Scientist: The surface this minibinder covers on acyl-homoserine-lactone synthase from Acinetobacter nosocomialis takes in strands lined with hydrophobic side chains, nearby loops and helices, and a pair of arginines.

The target sequence is: MNIIAGFQNNFSEGLYSKFKSYRYKVFVEHLGWELNCPHNEELDQFDKVDTAYVVAQDRDSNIIGCARLLPTTQPYLLGEIFPQLLNGIPLPCSPEIWELSRFSAVDFSNPPTTASQAVSSPVSIAILQEAINFARAQGAKQLITTSPLGVERLLRAAGFRAHRAGPPMTIDGYSMFACLIDV

The 92-residue starting binder is: NQLAELIKQFFFDPDWSFDNLDDFDYSALDEVDWSALEEKGKSKEDLEDLLKDEDNEDALESFLGQNFDFFRKQLPEVDEYFFKRLLGIIFF

Modelled complex:
């Protein structure tokens, strides 16, 4: 397994194309999200040249996981799309807080038995640790996320310091909450 | 299976508390083969003891989360439930 973290321009055109295709497979094809994105490539308004990514690859260079990192000093997913999850708490806007989004550890090459591994897998833990390491190198003290229910207890059990930033809500059929992770 | 329901509710019910255990039948812990965990020095009795005192919530969380692979392999209902809700996604 190989894990790469960097800004968008740090990725080769070929790797970035594979990454966008992987996101499409996860979020559009498997999850059925109705996103306004290019055909067979998933992007949104937050995917810019100064956006950071984490990409995990297997031995055959297939993408088996990903994450996105955004500084909260610019518009970000939680702030623009899901601000109700903060329940009246001021929107974070700080060089010490980055947003983590578009996190997946689905391995399409081994779907039957790796489905459970994708939830609590070493791949998920490795991607999250790399995201934390990258954000720390940028000066972050916390990551903020939009998370499904269940993730808070799993993160803490894995040794990460996670807290609720607001109460859970059901949005478009998903039970979700704003989560803070200490860096 | 009450053990499977315990695990699902513990992680996914935001209002979970030890009151949820009022009707829990501890014989449900026998639904899994504990031998693999006993090789690591952990036992059915460890989990049973954690379930009996509301001060154990943090320890219970650690026990279930750190041994989640042990439980999901023997409780397909848990594995499927977590997979459907998380789908390999931790953050939107």
């Amino acid at each position: 397994m190989n894990i790469i973290a960097g800004f968008q321009n740090n990725f080769s055109e070929g790797l970035y194309s594979k990454f966008k295709s992987y996101r499409y497979k996860v979020f559009v094809e498997h999850l059925g999200w109705e996103l306004n994105c290019p055909h067979n490539e998933e992007l949104d308004q937050f995917d810019k040249v100064d956006t950071a990514y984490v990409v995990a690859q297997d031995r055959d260079s297939n993408i088996i996981g990903c994450a996105r990192l955004l500084p909260t000093t610019q518009p970000y997913l939680l702030g623009e799309i899901f601000p109700q999850l903060l329940n009246g708490i001021p929107l974070p806007c700080s060089p010490e807080i980055w947003e983590l989004s578009r996190f997946s550890a689905v391995d399409f090459s081994n779907p039957p038995t790796t489905a459970s591994q994708a939830v609590s897998s070493p791949v998920s833990i490795a991607i999250l640790q790399e995201a934390i390491n990258f954000a720390r190198a940028q000066g972050a003290k916390q990551l903020i996320t939009t998370s499904p229910l269940g993730v808070e207890r799993l993160l803490r059990a894995a040794g990460f310091r996670a807290h609720r930033a607001g109460p859970p809500m059901t949005i478009d059929g998903y039970s979700m909450f704003a989560c803070l992770i200490d860096v | 299976n009450q053990l499977a329901e315990l695990i699902k509710q513990f992680f996914f019910d935001p209002d979970w508390s030890f009151d949820n255990l009022d009707d829990f039948d501890y014989s449900a812990l026998d639904e899994v083969d504990w031998s693999a965990l006993e090789e690591k020095g952990k036992s059915k009795e460890d989990l049973e003891d954690l379930l009996k005192d509301e001060d154990n919530e943090d320890a219970l969380e650690s026990f279930l989360g750190q041994n989640f692979d042990f439980f999901r392999k023997q409780l397909p209902e848990v594995d499927e439930y977590f997979f459907k809700r998380l789908l390999g996604i931790i953050f939107f």

How do they fit together?

Colleague: All the structures and binding effects here are computed, not measured. The binder's tail, ending in Phe91 and Phe92, makes backbone hydrogen bonds to the target's strands. Binder Phe10, Phe11 and Phe12 lie along target Leu149 to Leu154, while binder Glu57 and Glu61 form salt bridges to the arginines.

Scientist: Before I order the mutant with phenylalanine in place of both Arg72 and Ile89, tell me: does binding suffer?

Colleague: No, predicted binding improves, and this becomes the best design so far, the reference for what follows. Ile89 lies against target Val26, Phe27 and Leu31, whereas Phe89 settles among target Phe103, Val119, Ser124, Val151 and Leu155, a mostly hydrophobic pocket suited to a ring. Arg72 only grazes the target, but Phe72 rests on its Ala115 and Ser116. Either mutation could supply the gain.

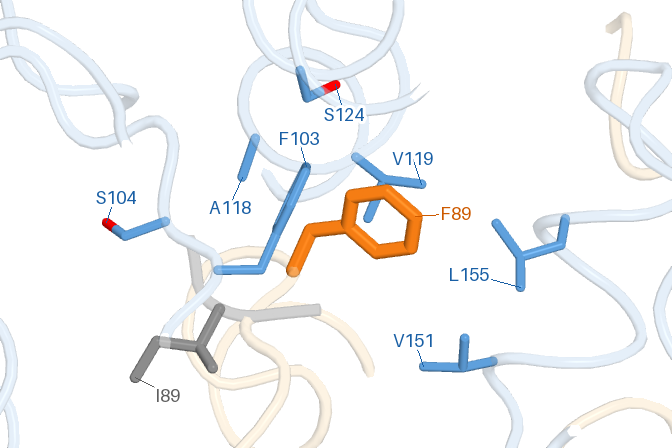
Phenylalanine (orange) in place of binder Ile89 (gray), with target residues including Phe103, Val119 and Leu155 in blue. Each close-up shows one of several predicted models, with close polar atoms joined by dashes; the text goes by what most predictions agree on, which may be fewer bonds.

Scientist: Does tyrosine in place of Glu61 weaken binding?

Colleague: Yes, it is predicted to, so Glu61 stays. Tyrosine still touches target Arg153 and Arg156 and hydrogen-bonds to the former, but a neutral ring cannot replace glutamate's salt bridges. Binder Glu57 loses its bridge too. This patch probably prefers negative charge.

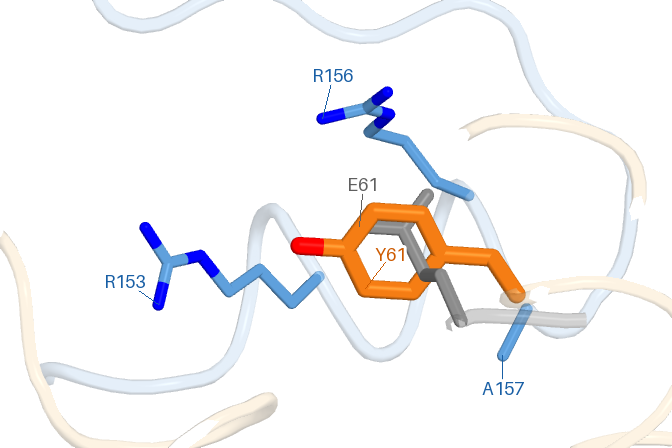
Tyrosine in place of binder Glu61, beside target Arg153 and Arg156.

Scientist: Describe the change in predicted affinity with lysine in place of both Ser62 and Leu87.

Colleague: It holds steady, and the pair is not kept. Binder position 62 has no stable target contact either way, while position 87 trades target Tyr174 for Leu31.

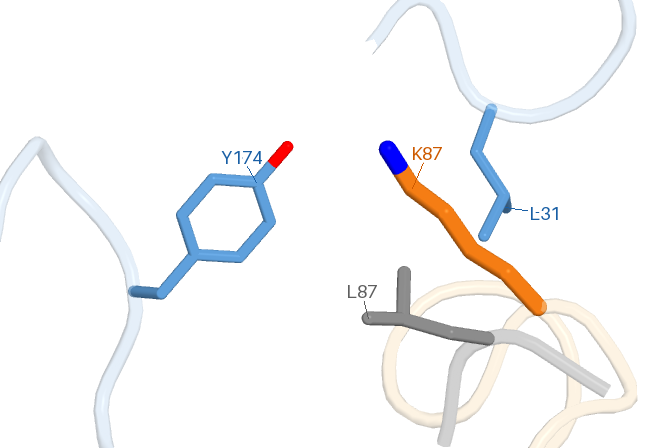
Lysine in place of binder Leu87, with target Leu31 and Tyr174.

Scientist: Sort this as stronger, weaker or unchanged: lysine in place of Phe10, valine in place of Phe12 and tryptophan in place of Glu57.

Colleague: Far weaker in the prediction, and discarded. The original residues cover target Leu149, Gly150 and Arg153, with Glu57 pairing with the arginine. Losing that packing and charge pairing could be costly, but the mutant cannot be placed reliably, so its contacts are unknown.

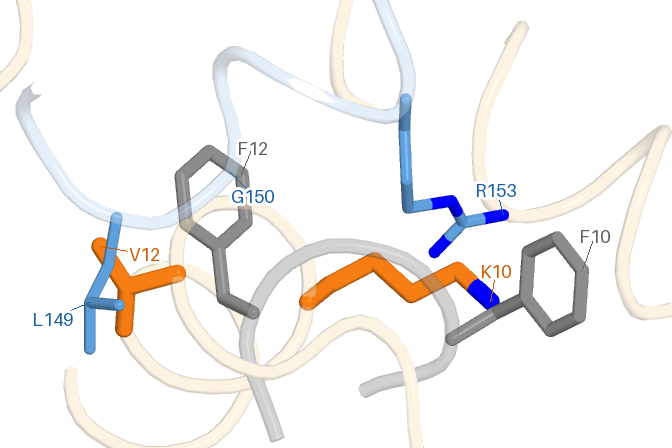
Valine in place of binder Phe12 and lysine in place of Phe10, near target Leu149, Gly150 and Arg153.

Scientist: Would it hurt to order serine in place of Asp69, valine in place of Phe72 and isoleucine in place of Phe91?

Colleague: No, the computed effect is essentially neutral, and none is kept. Ile91 retains the backbone bonds to target Arg102 and Phe103 but reaches less of the pocket, and Val72 loses target Ala115. Ser69 adds a hydrogen bond to the backbone of target Ser116, which Asp69 only brushes. That and gains nearby may offset the lost packing.

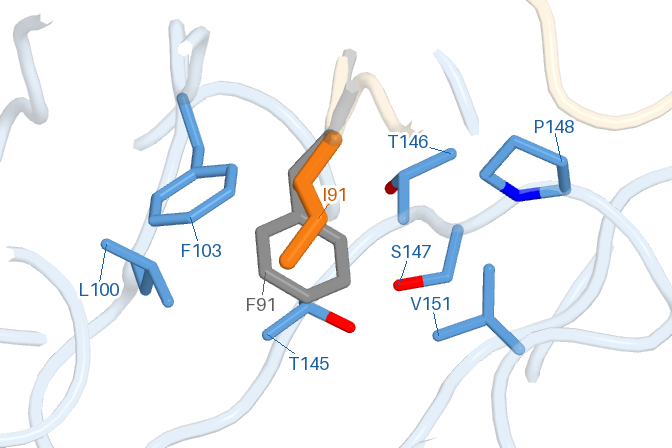
Isoleucine in place of binder Phe91, among target Leu100, Phe103, Thr145 and Val151.

Scientist: Does binding weaken with aspartate in place of Pro14, alanine in place of Gly65 and phenylalanine in place of Gly88?

Colleague: No, predicted binding looks unaffected, so the design stays as it is. Asp14 keeps proline's contact with target Pro168 and adds a salt bridge to Arg164. Phe88 reaches target His30, Leu31 and Val106, which glycine does not, and position 65 still skims target Ala157. Some contacts elsewhere disappear, and the additions bring no net gain.

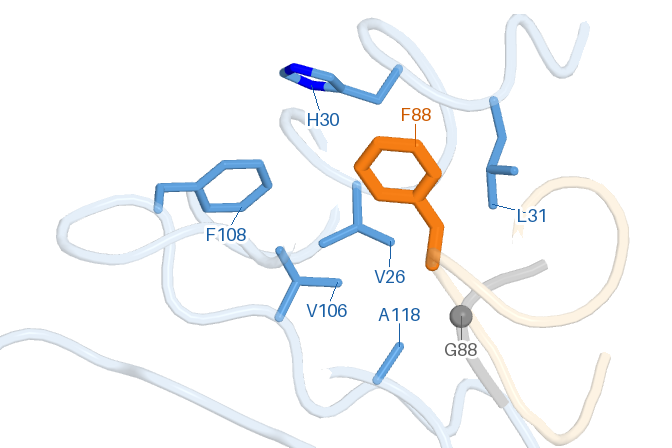
Phenylalanine in place of binder Gly88, near target His30, Leu31 and Val106.

Scientist: What happens to predicted affinity with threonine in place of Phe83?

Colleague: It falls sharply, and the mutation is dropped. Phe83 spans target Pro112, Thr114, Ala115 and Ala118. Threonine holds only Ala115, hydrogen-bonding to its backbone, and the binder shifts on the target. Position 83 is helical, so a side chain that branches right beside the backbone may sit poorly there.

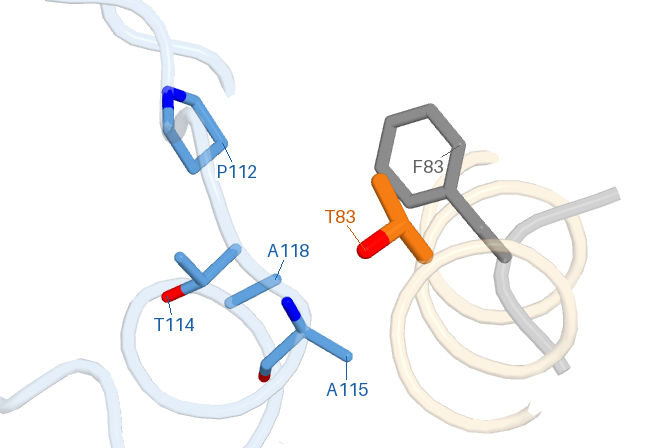
Threonine in place of binder Phe83, with target Pro112, Thr114, Ala115 and Ala118.

Scientist: Which bin for threonine in place of Phe92: stronger, weaker or no change?

Colleague: A much weaker predicted binder, so Phe92 remains. That terminal ring nestles among target Trp33, Thr146, Ser147, Pro148, Tyr174 and Met176. Threonine keeps just target Trp33 and a backbone hydrogen bond to Arg102, and is probably too small and polar for the pocket.

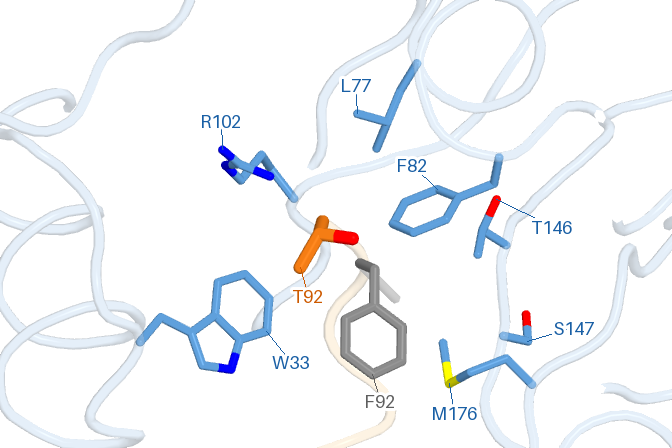
Threonine in place of binder Phe92, near target Trp33, Arg102, Thr146 and Met176.

Scientist: Suppose I order aspartate in place of Pro14, with glutamate in place of both Asp79 and Phe83. Does that hurt?

Colleague: No, it is modelled as about neutral, and is not carried forward. Asp14 again pairs with target Arg164, while both glutamates retain only target Ala115 from broader contacts. The salt bridge may compensate, or position 83 may not need a ring.

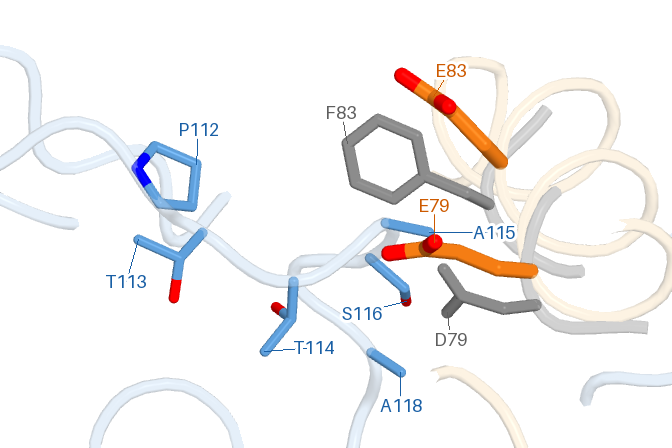
Glutamate in place of binder Phe83 and Asp79, beside target Pro112, Thr114 and Ala115.

Scientist: Does lysine in place of Leu87, on its own, weaken binding?

Colleague: No, it slightly strengthens predicted binding and joins the best design so far. This tail residue moves from target Tyr174 to Leu31, where lysine's hydrocarbon stem can pack while its charge presumably stays in water. The benefit is small enough to go unseen in the earlier pairing with Lys62.

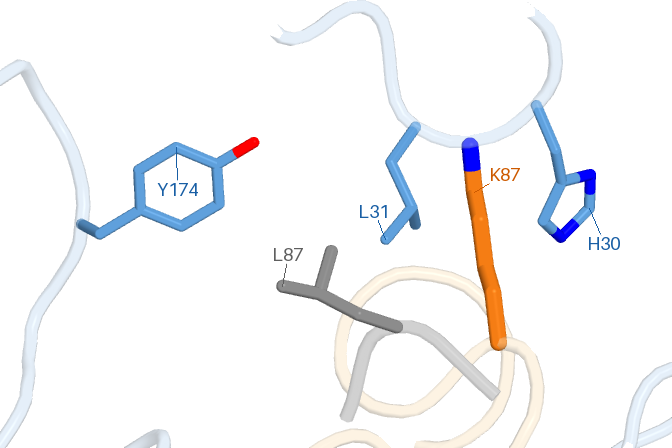
Lysine in place of binder Leu87, with target His30, Leu31 and Tyr174.

Scientist: How does predicted affinity respond to asparagine in place of Asp49, leucine in place of Phe68 and glutamine in place of Phe83?

Colleague: It rises, and all three enter the best design so far. Position 49 makes no lasting target contact, Leu68 largely gives up target Val119 and Leu154, and Gln83 keeps target Thr114 and Ala115 but loses Pro112 and Thr113. Meanwhile binder Gln66 gains a hydrogen bond to the backbone of target Ala157, and binder Leu86 meets target Val119. The helices may seat better, but the contacts do not clearly explain the gain or single out a mutation.

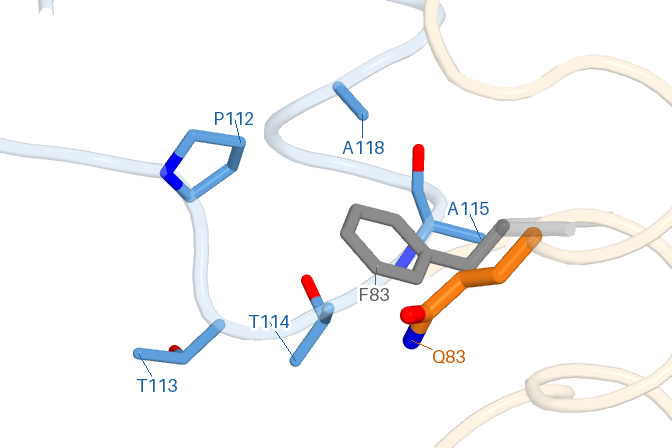
Glutamine in place of binder Phe83, alongside target Pro112 through Ala115.

Scientist: Stronger, weaker or unchanged: methionine in place of Pro14, tryptophan in place of Phe72 and isoleucine in place of Gln83?

Colleague: Weaker, by prediction, so they are left out. Met14 adds target Met169, and the other two keep their partners, but binder Gln66 loses its hydrogen bond. Isoleucine branches like threonine, which makes position 83 a suspect, though this mutant cannot isolate it.

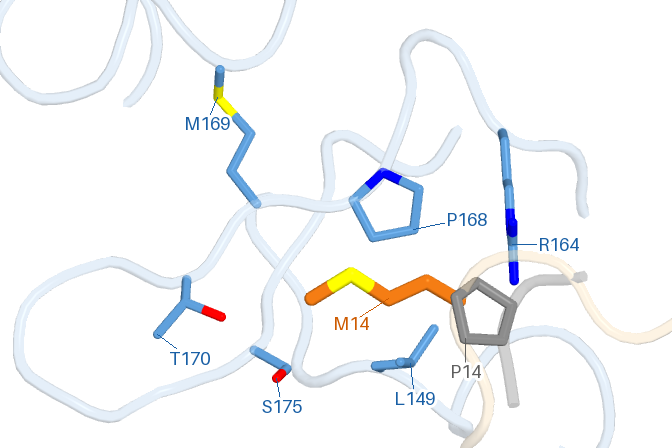
Methionine in place of binder Pro14, near target Leu149, Arg164, Pro168 and Met169.

Scientist: Before lysine in place of Gln83 goes on the order sheet, does it harm binding?

Colleague: No, the expected effect is negligible, and Gln83 stays. Lysine keeps target Thr114 and Ala115 and hydrogen-bonds to the backbone of Thr113, while some tail contacts slip. Another long, flexible side chain seems acceptable here.

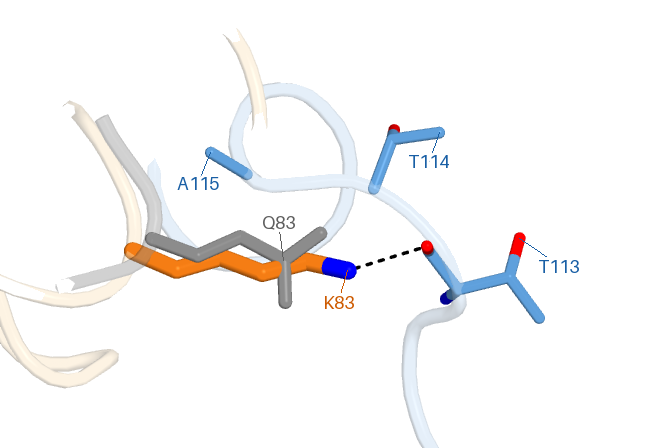
Lysine in place of binder Gln83, with target Thr113, Thr114 and Ala115.

Scientist: Does isoleucine in place of Phe10 weaken binding?

Colleague: Yes, predicted binding drops steeply, so Phe10 is retained. Its backbone hydrogen bond to target Arg153 survives, but the packing against that arginine vanishes, and binder Pro14 and Glu61 also lose contacts. A flat aromatic face probably suits arginine in a way isoleucine cannot match.

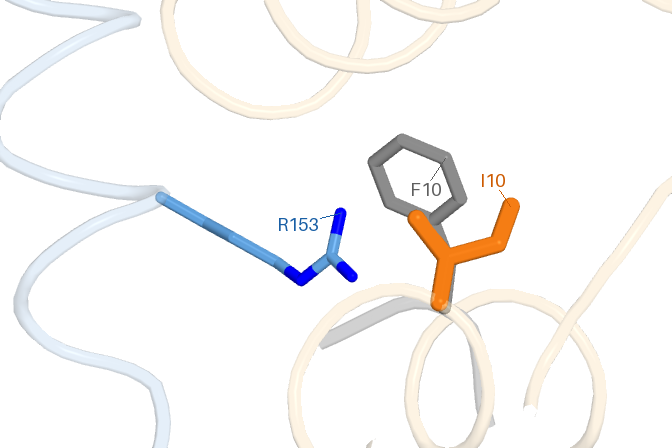
Isoleucine in place of binder Phe10, beside target Arg153.

Scientist: Describe the predicted affinity with lysine in place of both Ser62 and Gln83.

Colleague: It stays about level, and neither is adopted. Position 62 hardly reaches target Ala157 with either side chain. Lys83 again bonds to the backbone of target Thr113, perhaps balanced by lost packing at binder Lys87 and Phe89.

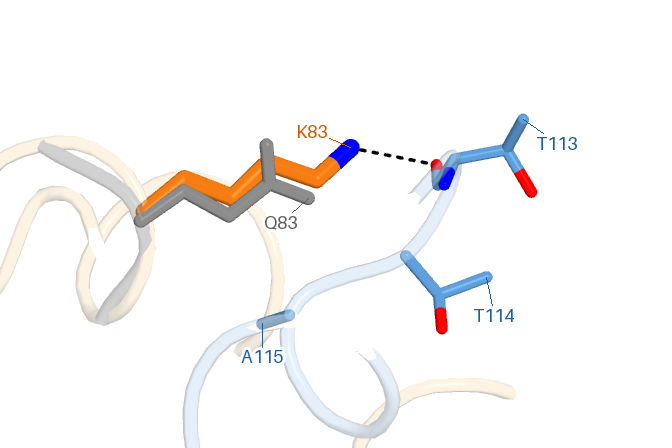
Lysine in place of binder Gln83, near target Thr113 through Ala115.

Scientist: How would you bin tyrosine in place of Gly65 together with tryptophan in place of Phe92?

Colleague: As a far weaker predicted binder, so it is set aside. Trp92 keeps phenylalanine's partners, and Tyr65 spreads over target Ser120, Leu154, Ala157 and Ala158, where glycine scarcely touches. Binder Glu61 loses packing on target Arg156, and binder Gln66 its hydrogen bond. Crowding at either site is plausible, but the contacts alone do not explain so large a drop.

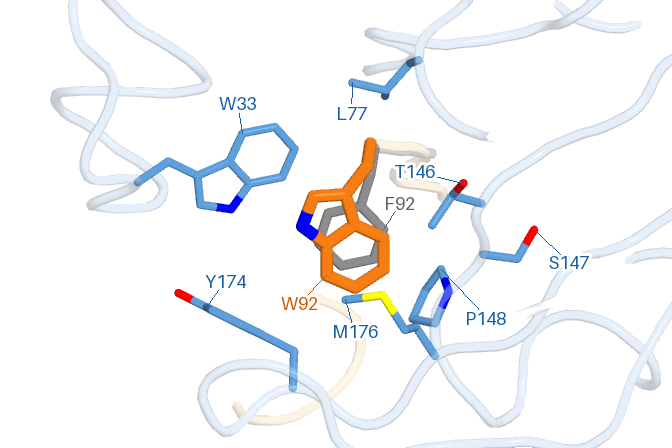
Tryptophan in place of binder Phe92, among target Trp33, Pro148, Tyr174 and Met176.

Scientist: If I order threonine in place of Ser43, does binding suffer?

Colleague: No, it is predicted to be neutral, and Ser43 stays. Neither side chain in this binder loop holds a contact with the target.

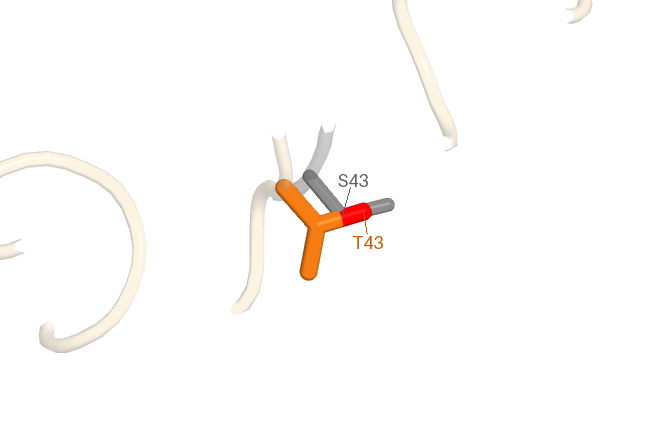
Threonine in place of binder Ser43, with no target residue near enough to draw.

Scientist: Is binding weakened by aspartate in place of Phe10, with histidine in place of both Asp69 and Phe92?

Colleague: Yes, severely in the prediction, and none is kept. The original residues rest on target Arg153, Ser116 and the Trp33 pocket, respectively. No trustworthy arrangement emerges for the mutant, though the loss fits the earlier single mutations at binder Phe10 and Phe92.

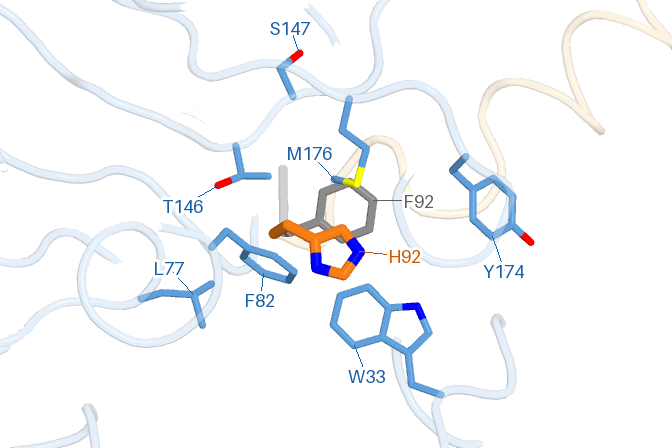
Histidine in place of binder Phe92, with target Trp33, Tyr174 and Met176.

Scientist: Which design comes out best overall?

Colleague: The one with asparagine in place of Asp49, leucine in place of Phe68, phenylalanine in place of Arg72 and Ile89, glutamine in place of Phe83 and lysine in place of Leu87. Its predicted binding is far better than the starting design's, and its interface is modelled with confidence.

Its sequence is: NQLAELIKQFFFDPDWSFDNLDDFDYSALDEVDWSALEEKGKSKEDLENLLKDEDNEDALESFLGQNLDFFFKQLPEVDEYFQKRLKGFIFF

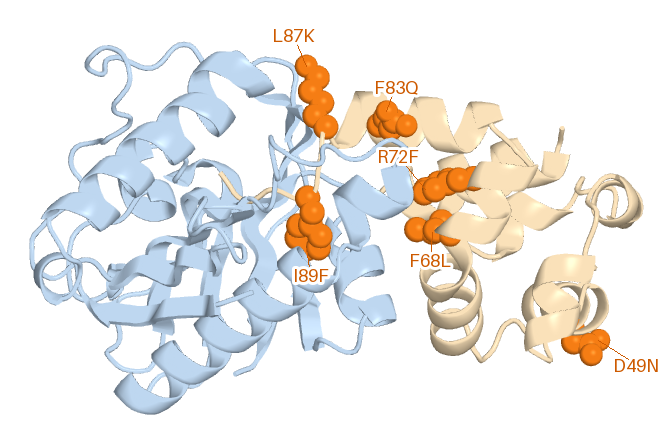
The whole final complex, with the target pale blue, the binder pale orange and side chains that differ from the start as orange spheres.

Scientist: So what does this target want from a binder?

Colleague: The predictions favor a tail that hydrogen-bonds to the target's strands and fills the neighboring pockets. That means phenylalanine at binder position 92 and a hydrophobic residue at 91, with a slight preference for lysine at 87. Phenylalanines at 72 and 89 are favored as a pair. Against target Arg153 and Arg156, the predictions favor the binder's aromatic Phe10 and acidic Glu61, with Glu57 alongside. At binder position 83, facing target Thr114 and Ala115, long polar side chains such as glutamine or lysine fit well.

They argue against threonine at 83, and possibly isoleucine, against removing the ring at 10 or 92, and against trading the charge at 61 for tyrosine. Enlarging 65 and 92 together also fares badly, so touching more of this target does not by itself improve predicted binding.